# Side-chain swaps in a nanobody against a phasin domain

The starting design is a nanobody that sits against helices of a phasin domain-containing protein from Arhodomonas aquaeolei, using both its CDR loops and its framework. All structures and outcomes here are model predictions rather than experimental results.

Target sequence: METGPETPSMPRPDWSAMLTPQRELMEAWLGFAEQLTRLHMDTMRRCMELALEETRCMMAVHDERSLQDYWQHQRGFLEELDTTIGQELQGVRSLGERLAREVTHTAPAGEGETRANDAA

Starting nanobody: EVQLVESGGGQVETGGSLRLSCQASGSTSSINRMAWFRQRPGKEREFVATIYISDGYITYGSSVKGRFTISRDNAKSTVYLQMNSLKPEDTAVYYCYASLSDGYSWGQGTQVTVSS

Computed backbone of the complex, before any changes:
Amino acid sequence: METGPETPSMPRPDWSAMLTPQRELMEAWLGFAEQLTRLHMDTMRRCMELALEETRCMMAVHDERSLQDYWQHQRGFLEELDTTIGQELQGVRSLGERLAREVTHTAPAGEGETRANDAA
Amino acid sequence: EVQLVESGGGQVETGGSLRLSCQASGSTSSINRMAWFRQRPGKEREFVATIYISDGYITYGSSVKGRFTISRDNAKSTVYLQMNSLKPEDTAVYYCYASLSDGYSWGQGTQVTVSS
């Protein structure tokens, strides 16, 4: 019935306990974002290296033999590029699964057992 | 300039295994990645596996993933292709390939025949 006067001496909530799950969630998301960015940049770098290599091979064509060499690996080059991109897609899936596991372990349970501040 | 020599080809029954080797010689420090390609009868060369020299990154063609393993021995400038669970569809001439700082090199090929 009585709510009591608003006094400045009331105990403050334990911000450390309330924020630990949020910090762990933020750290999980930052780790995911960093790993995803690195994965994507590595894949783009490899794709660009393949494209530059093909360009150098094309520029080296100057007779029938070099044209045959160039043409013989065109299908293979496209397949290599496709698998490089496909491997990124698999990596993205794996990162998403790891993030989901980390979220399940850290929020809202924190470091083992969920501790709720007293609402009563 | 880099020369590539393949070895280890031969005939094997379905389900069998072979290990191919590719020895690089010459200016091997200019190699950026090494790869295996294969040419099945009547087909263009197709991608099998690649390994990047600087970081060891590996990719495989979808038809061989899980069955073939590429590896390397830096001390000998040699790349290997371990082929397991071979199928008649794997019958081909297998070529070693090297990407160089200013070009590329192909080996002469080694025949792999998988009998039913």
């Amino acid at each position: 019935m009585e709510t009591g006067p608003e006094t400045p001496s009331m105990p403050r909530p334990d911000w450390s306990a309330m924020l630990t799950p949020q910090r762990e969630l933020m750290e999980a998301w930052l780790g995911f974002a960093e790993q995803l960015t690195r994965l994507h940049m590595d894949t783009m770098r490899r794709c660009m290296e393949l494209a530059l290599e093909e360009t150098r091979c094309m520029m080296a064509v100057h007779d029938e033999r070099s044209l045959q060499d160039y043409w013989q690996h065109q299908r293979g080059f496209l397949e290599e590029l496709d698998t490089t991109i496909g491997q990124e897609l698999q990596g993205v899936r794996s990162l998403g699964e790891r993030l989901a596991r980390e979220v399940t372990h850290t929020a809202p349970a924190g470091e083992g057992e969920t501790r709720a501040n007293d609402a009563a | 300039e880099v020369q590539l020599v393949e070895s280890g080809g031969g005939q094997v029954e379905t389900g069998g295994s072979l290990r191919l080797s590719c020895q690089a010689s010459g200016s091997t420090s200019s190699i950026n990645r090494m790869a295996w390609f294969r040419q099945r009868p009547g087909k263009e060369r197709e991608f099998v596996a690649t390994i990047y020299i600087s970081d060891g990154y590996i990719t495989y063609g979808s038809s061989v993933k899980g069955r073939f393993t590429i590896s390397r021995d830096n001390a000998k400038s040699t790349v290997y292709l371990q082929m397991n669970s071979l199928k008649p569809e794997d019958t081909a001439v297998y070529y070693c390939y090297a990407s160089l700082s200013d070009g590329y090199s192909w080996g002469q090929g080694t025949q792999v025949t998988v009998s039913s």

Numbering runs sequentially along each chain, without an antibody scheme. Binder R33 forms salt bridges with target E53 and E80, while Y97 and S99 in CDR3 hydrogen bond to that same E53. In CDR2, D55 pairs with target R45 and R46, and the rings of Y52 and Y57 rest against the latter arginine. Framework F47 lies across target G76, E79, E80 and T83. All swaps are in the binder.

## 1. I58V and S99A

With I58V and S99A, the mutant is about as likely to bind as the start, by the model. Binder position 58 bonds to target Q87 through its backbone, which valine preserves. A99 gives up the hydrogen bond to target E53, suggesting that the serine hydroxyl is dispensable. The start remains the working design.

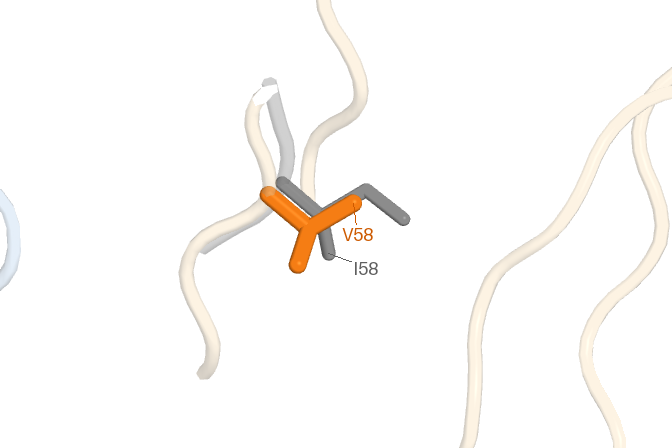
I58V, with no target residue near enough to draw; close-ups show old side chains in gray, new ones in orange and target residues in blue. Dashes in these pictures mark polar contacts in a single prediction; the discussion ignores those that don't recur across predictions.

## 2. Y52A and S101G

Combining Y52A and S101G gives a mutant that greatly underperforms in silico. Y52 had leaned on target R46, whereas S101 only grazed target R56, and the model now cannot place the binder reliably. Losing the ring is the likelier cause, though glycine may also loosen CDR3.

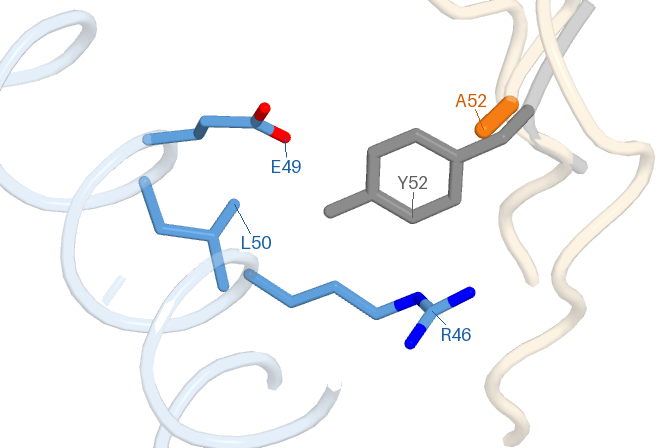
Y52A with target R46, E49 and L50.

## 3. S99I and L100F

The S99I and L100F mutant is expected to be a weaker binder. I99 presses against target E53 without hydrogen bonding, and F100 finds no lasting partner. Binder Y97 switches its hydrogen bond from target E53 to H73, while framework F47 and W106 lose some packing. A branched, greasy group may crowd the glutamate.

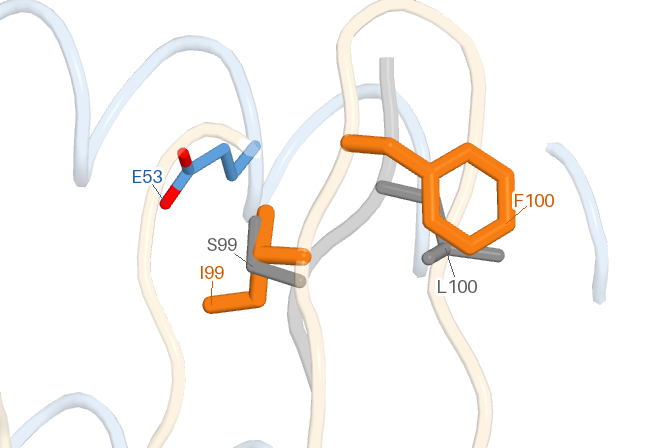
S99I and L100F with target E53.

## 4. R33G and S99L

R33G plus S99L is inferior by the score. Glycine removes the salt bridges to target E53 and E80, and leucine drops the hydrogen bond to E53. The nanobody adopts a different pose, with L99 against target W71, so those polar links probably help set its orientation.

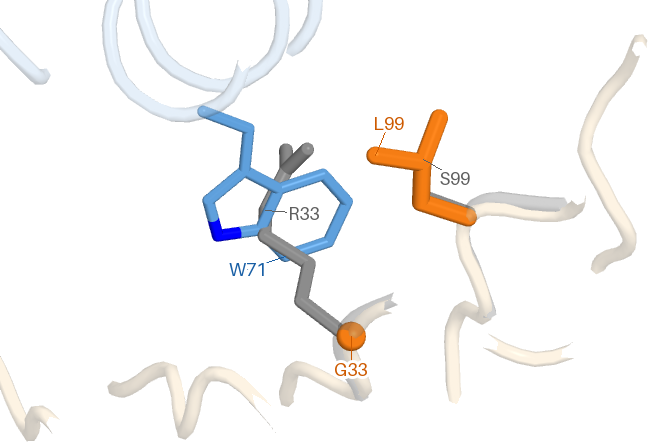
R33G and S99L with target W71, the old binder laid onto the new pose.

## 5. Y52Q and Y97F

Swapping in Y52Q and Y97F makes the nanobody far less likely to bind, by the model. No dependable pose emerges. Glutamine removes the ring beside target R46, and phenylalanine lacks the hydroxyl that bonded to target E53. Either loss could be responsible.

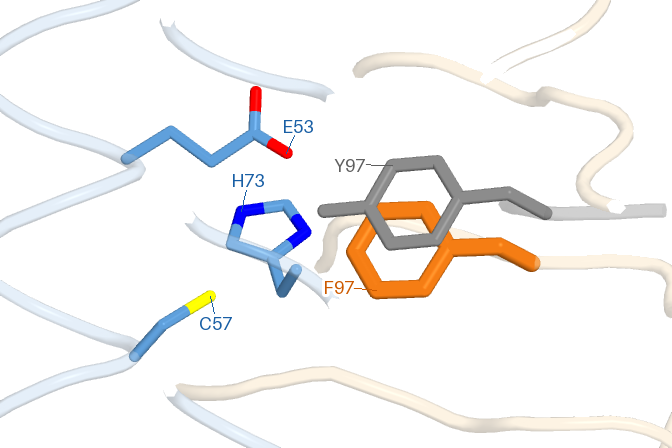
Y97F with target E53, C57 and H73.

## 6. T59Q and S99N

The mutant carrying T59Q and S99N underperforms in silico. Q59 reaches farther than threonine, adding contact with target T83 and a hydrogen bond to T84, but binder I58 loses its backbone bond to target Q87. N99 touches target E53 without bonding to it. The new contacts apparently do not repay the disruption.

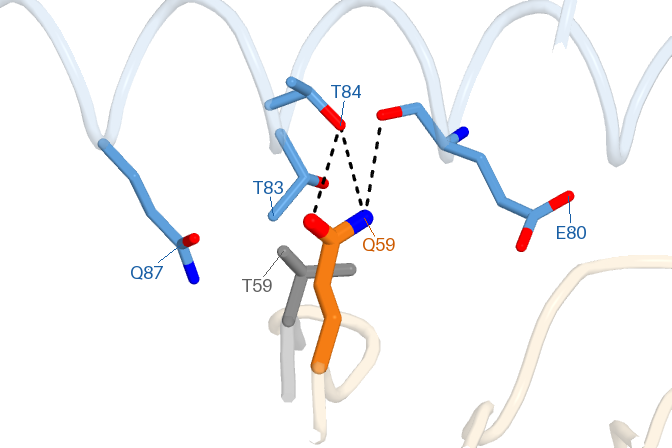
T59Q with target E80, T83, T84 and Q87.

## 7. Y97K and Y104H

The mutant carrying Y97K and Y104H outperforms the start in silico and becomes the working design. K97 replaces a neutral hydrogen bond to target E53 with a salt bridge, while H104 largely gives up the tyrosine's contact with target C57. Binder R45 gains a hydrogen bond to target H73, and binder T50 loses packing against target E80. Charge pairing is a plausible source of the gain, although neither swap is tested alone.

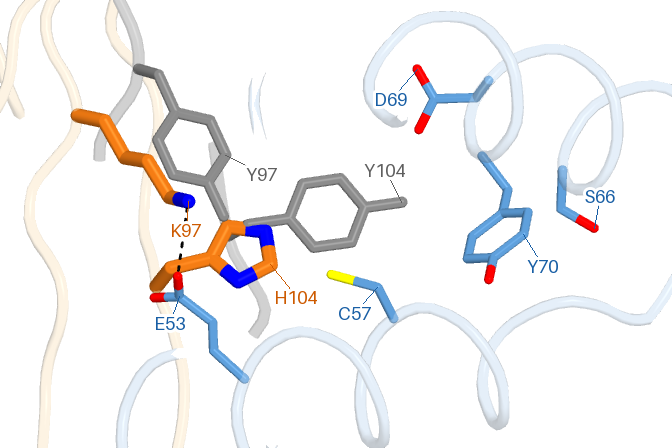
Y97K and Y104H with target E53, C57, S66, D69 and Y70.

## 8. D55Y and Y57F

D55Y with Y57F is expected to give a much weaker binder than the new working design. Its placement becomes uncertain. Although D55 sat near the like-charged target D42, it also paired with target R45 and R46, and tyrosine cannot supply that charge. F57 lacks the hydroxyl for bonding to target Q87.

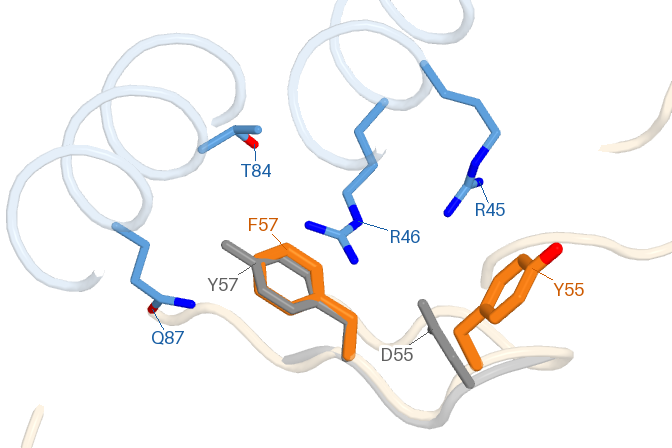
D55Y and Y57F laid onto the earlier pose, with target R45, R46, T84 and Q87.

## 9. S99H and H104N

By the score, S99H with H104N is far inferior. H99 still hydrogen bonds to target E53, and position 104 stays peripheral, but binder K97 loses its salt bridge. The larger histidine may keep the lysine from their shared partner.

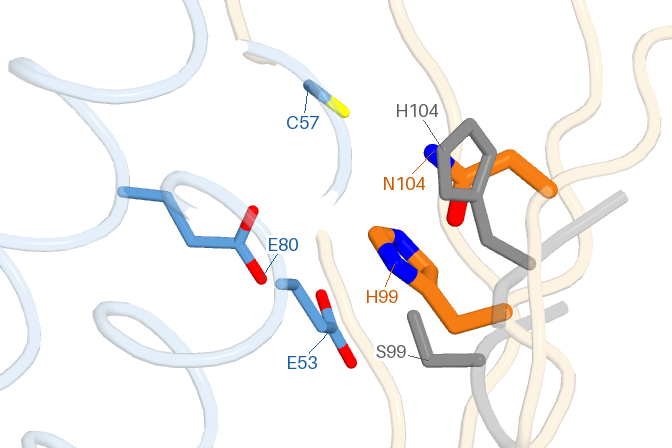
S99H and H104N with target E53, C57 and E80.

## 10. Y57W and T59R

After Y57W and T59R, binding is much less likely, by the model. Both original residues lay against target Q87, with Y57 also bonding to it and touching target R46. The larger replacements may not fit, but there is no trustworthy pose to confirm this.

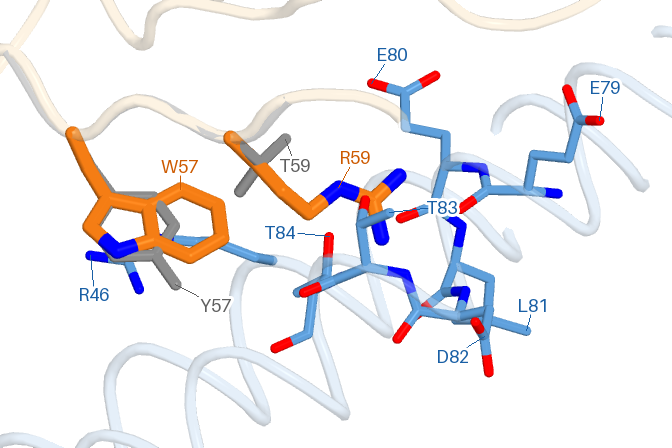
Y57W and T59R laid onto the earlier pose, with target R46 and E79 through T84.

## 11. N32S and Y52W

N32S with Y52W is expected to give a stronger binder, and both swaps join the working design. W52 keeps the contact with target R46 and extends across E49 and L50. S32 only brushes target E49, where asparagine had no stable contact. The broader ring, covering more of the helix, is the likelier contributor, though the pair is not separated.

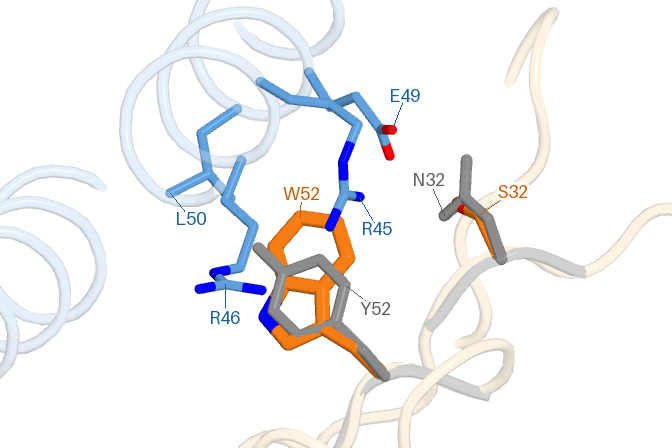
N32S and Y52W with target R45, R46, E49 and L50.

## 12. S32R and D55Y

Together, S32R and D55Y underperform the updated working design by a wide margin in silico. The model settles on no clear arrangement. Tyrosine again removes the charge that paired with target R45 and R46, pointing to a need for that acid, although R32 may add repulsion of its own.

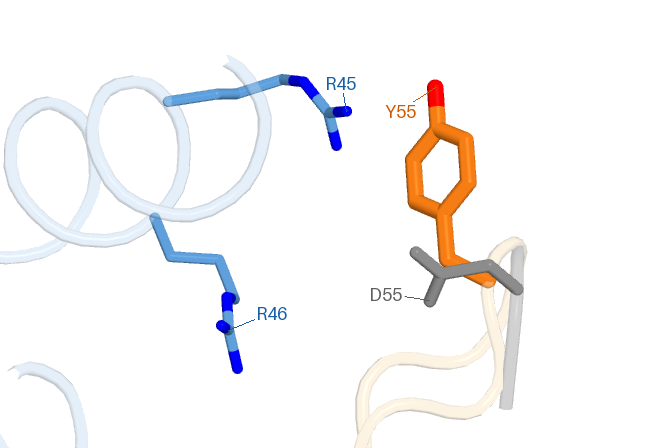
D55Y with target R45 and R46.

## 13. R33K and T50L

The R33K and T50L mutant is far inferior by the score. Its position on the target is unresolved. R33 had touched target L50 while bridging E53 and E80, a span that lysine's single amino group may not manage. Leucine also cannot make binder T50's hydrogen bond to target E80.

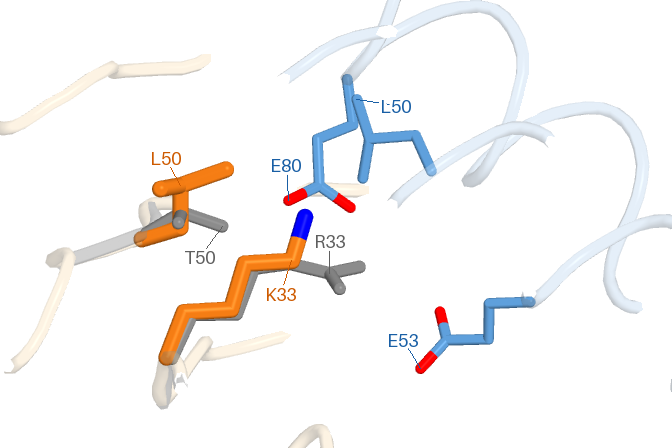
R33K and T50L laid onto the earlier pose, with target L50, E53 and E80.

## 14. W52A and S101G

A much weaker binder is expected from W52A and S101G. Alanine strips away the ring covering target R46, E49 and L50, and no convincing complex forms in the model. S101 had bonded to target R56 through its backbone, which glycine could in principle still do, so suspicion again falls on the missing ring.

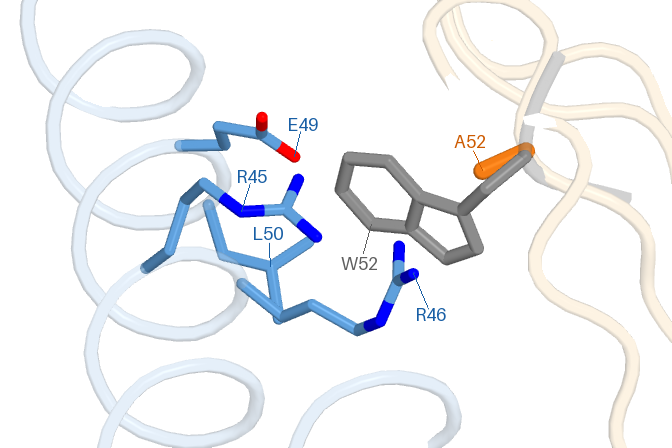
W52A with target R45, R46, E49 and L50.

## 15. D55E and S101F

With D55E and S101F, the nanobody is less likely to bind, by the model. E55 keeps the salt bridge to target R45, loses the one to R46 and sits near target D42. F101 retains the backbone bond to target R56. The pose shifts, gaining some contacts but losing others, including binder R33 against target L50. Side-chain length seems to matter at 55 as well as charge.

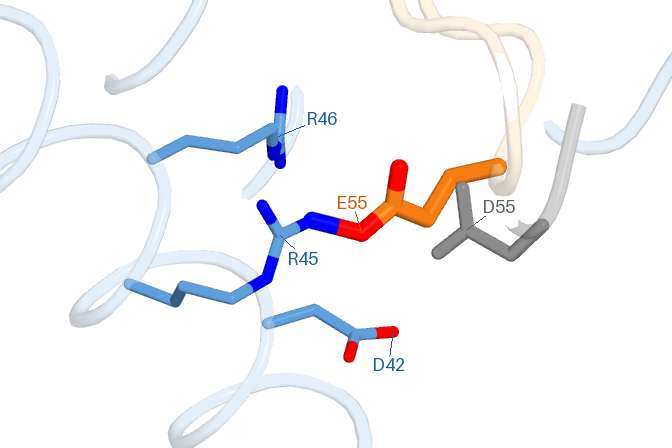
D55E with target D42, R45 and R46.

## 16. I58K and D102N

I58K and D102N leave performance essentially unchanged in silico, and neither is kept. K58 preserves the backbone bond to target Q87, and position 102 still only skims target R56. Neither side chain appears to do much at the interface.

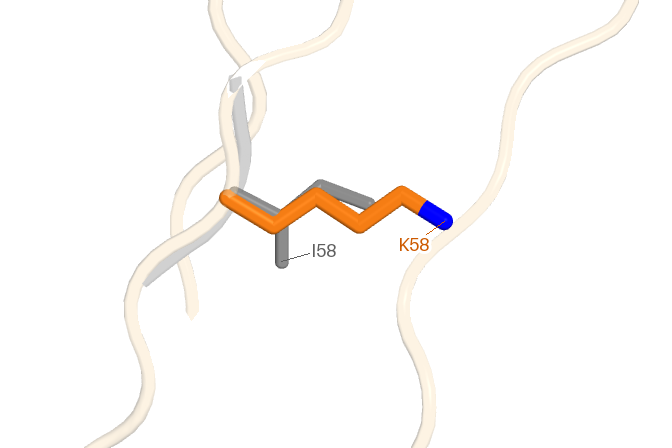
I58K, with no target residue near enough to draw.

## The final design and what this target wants

The best design is mutant 11, which carries N32S, Y52W, Y97K and Y104H. It is far superior to the start by the score, though its predicted interface is only moderately confident.

Final nanobody: EVQLVESGGGQVETGGSLRLSCQASGSTSSISRMAWFRQRPGKEREFVATIWISDGYITYGSSVKGRFTISRDNAKSTVYLQMNSLKPEDTAVYYCKASLSDGHSWGQGTQVTVSS

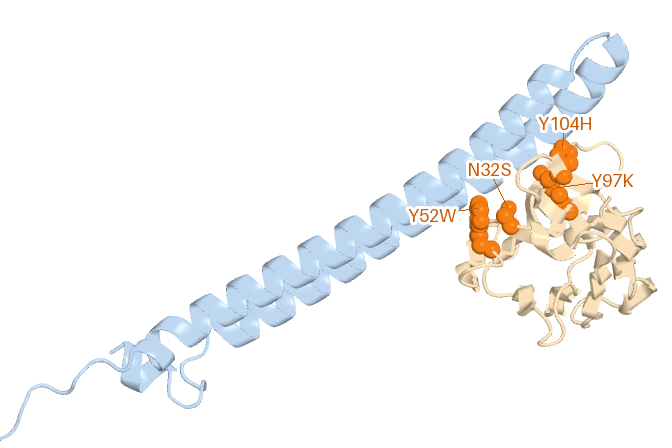
The final complex, with the target pale blue, the binder pale orange and side chains that differ from the start as orange spheres.

Because the swaps come in pairs, preferences at single positions are inferences. The predictions favor matching the target's charged patches: arginine at binder 33 for target E53 and E80, lysine at binder 97 for E53, and aspartate at binder 55 for target R45 and R46. They also favor a broad aromatic at binder 52, tyrosine at 57, threonine at 50 and a small residue at 99. Framework F37, R45, F47 and W106 supply further contact but are never varied, while binder 58 and 102 tolerate the swaps tried.

The changes to avoid, by these predictions, are removing the ring at binder 52, neutralizing or lengthening the acid at 55, replacing the arginine at 33, and adding bulk at 59 or 99.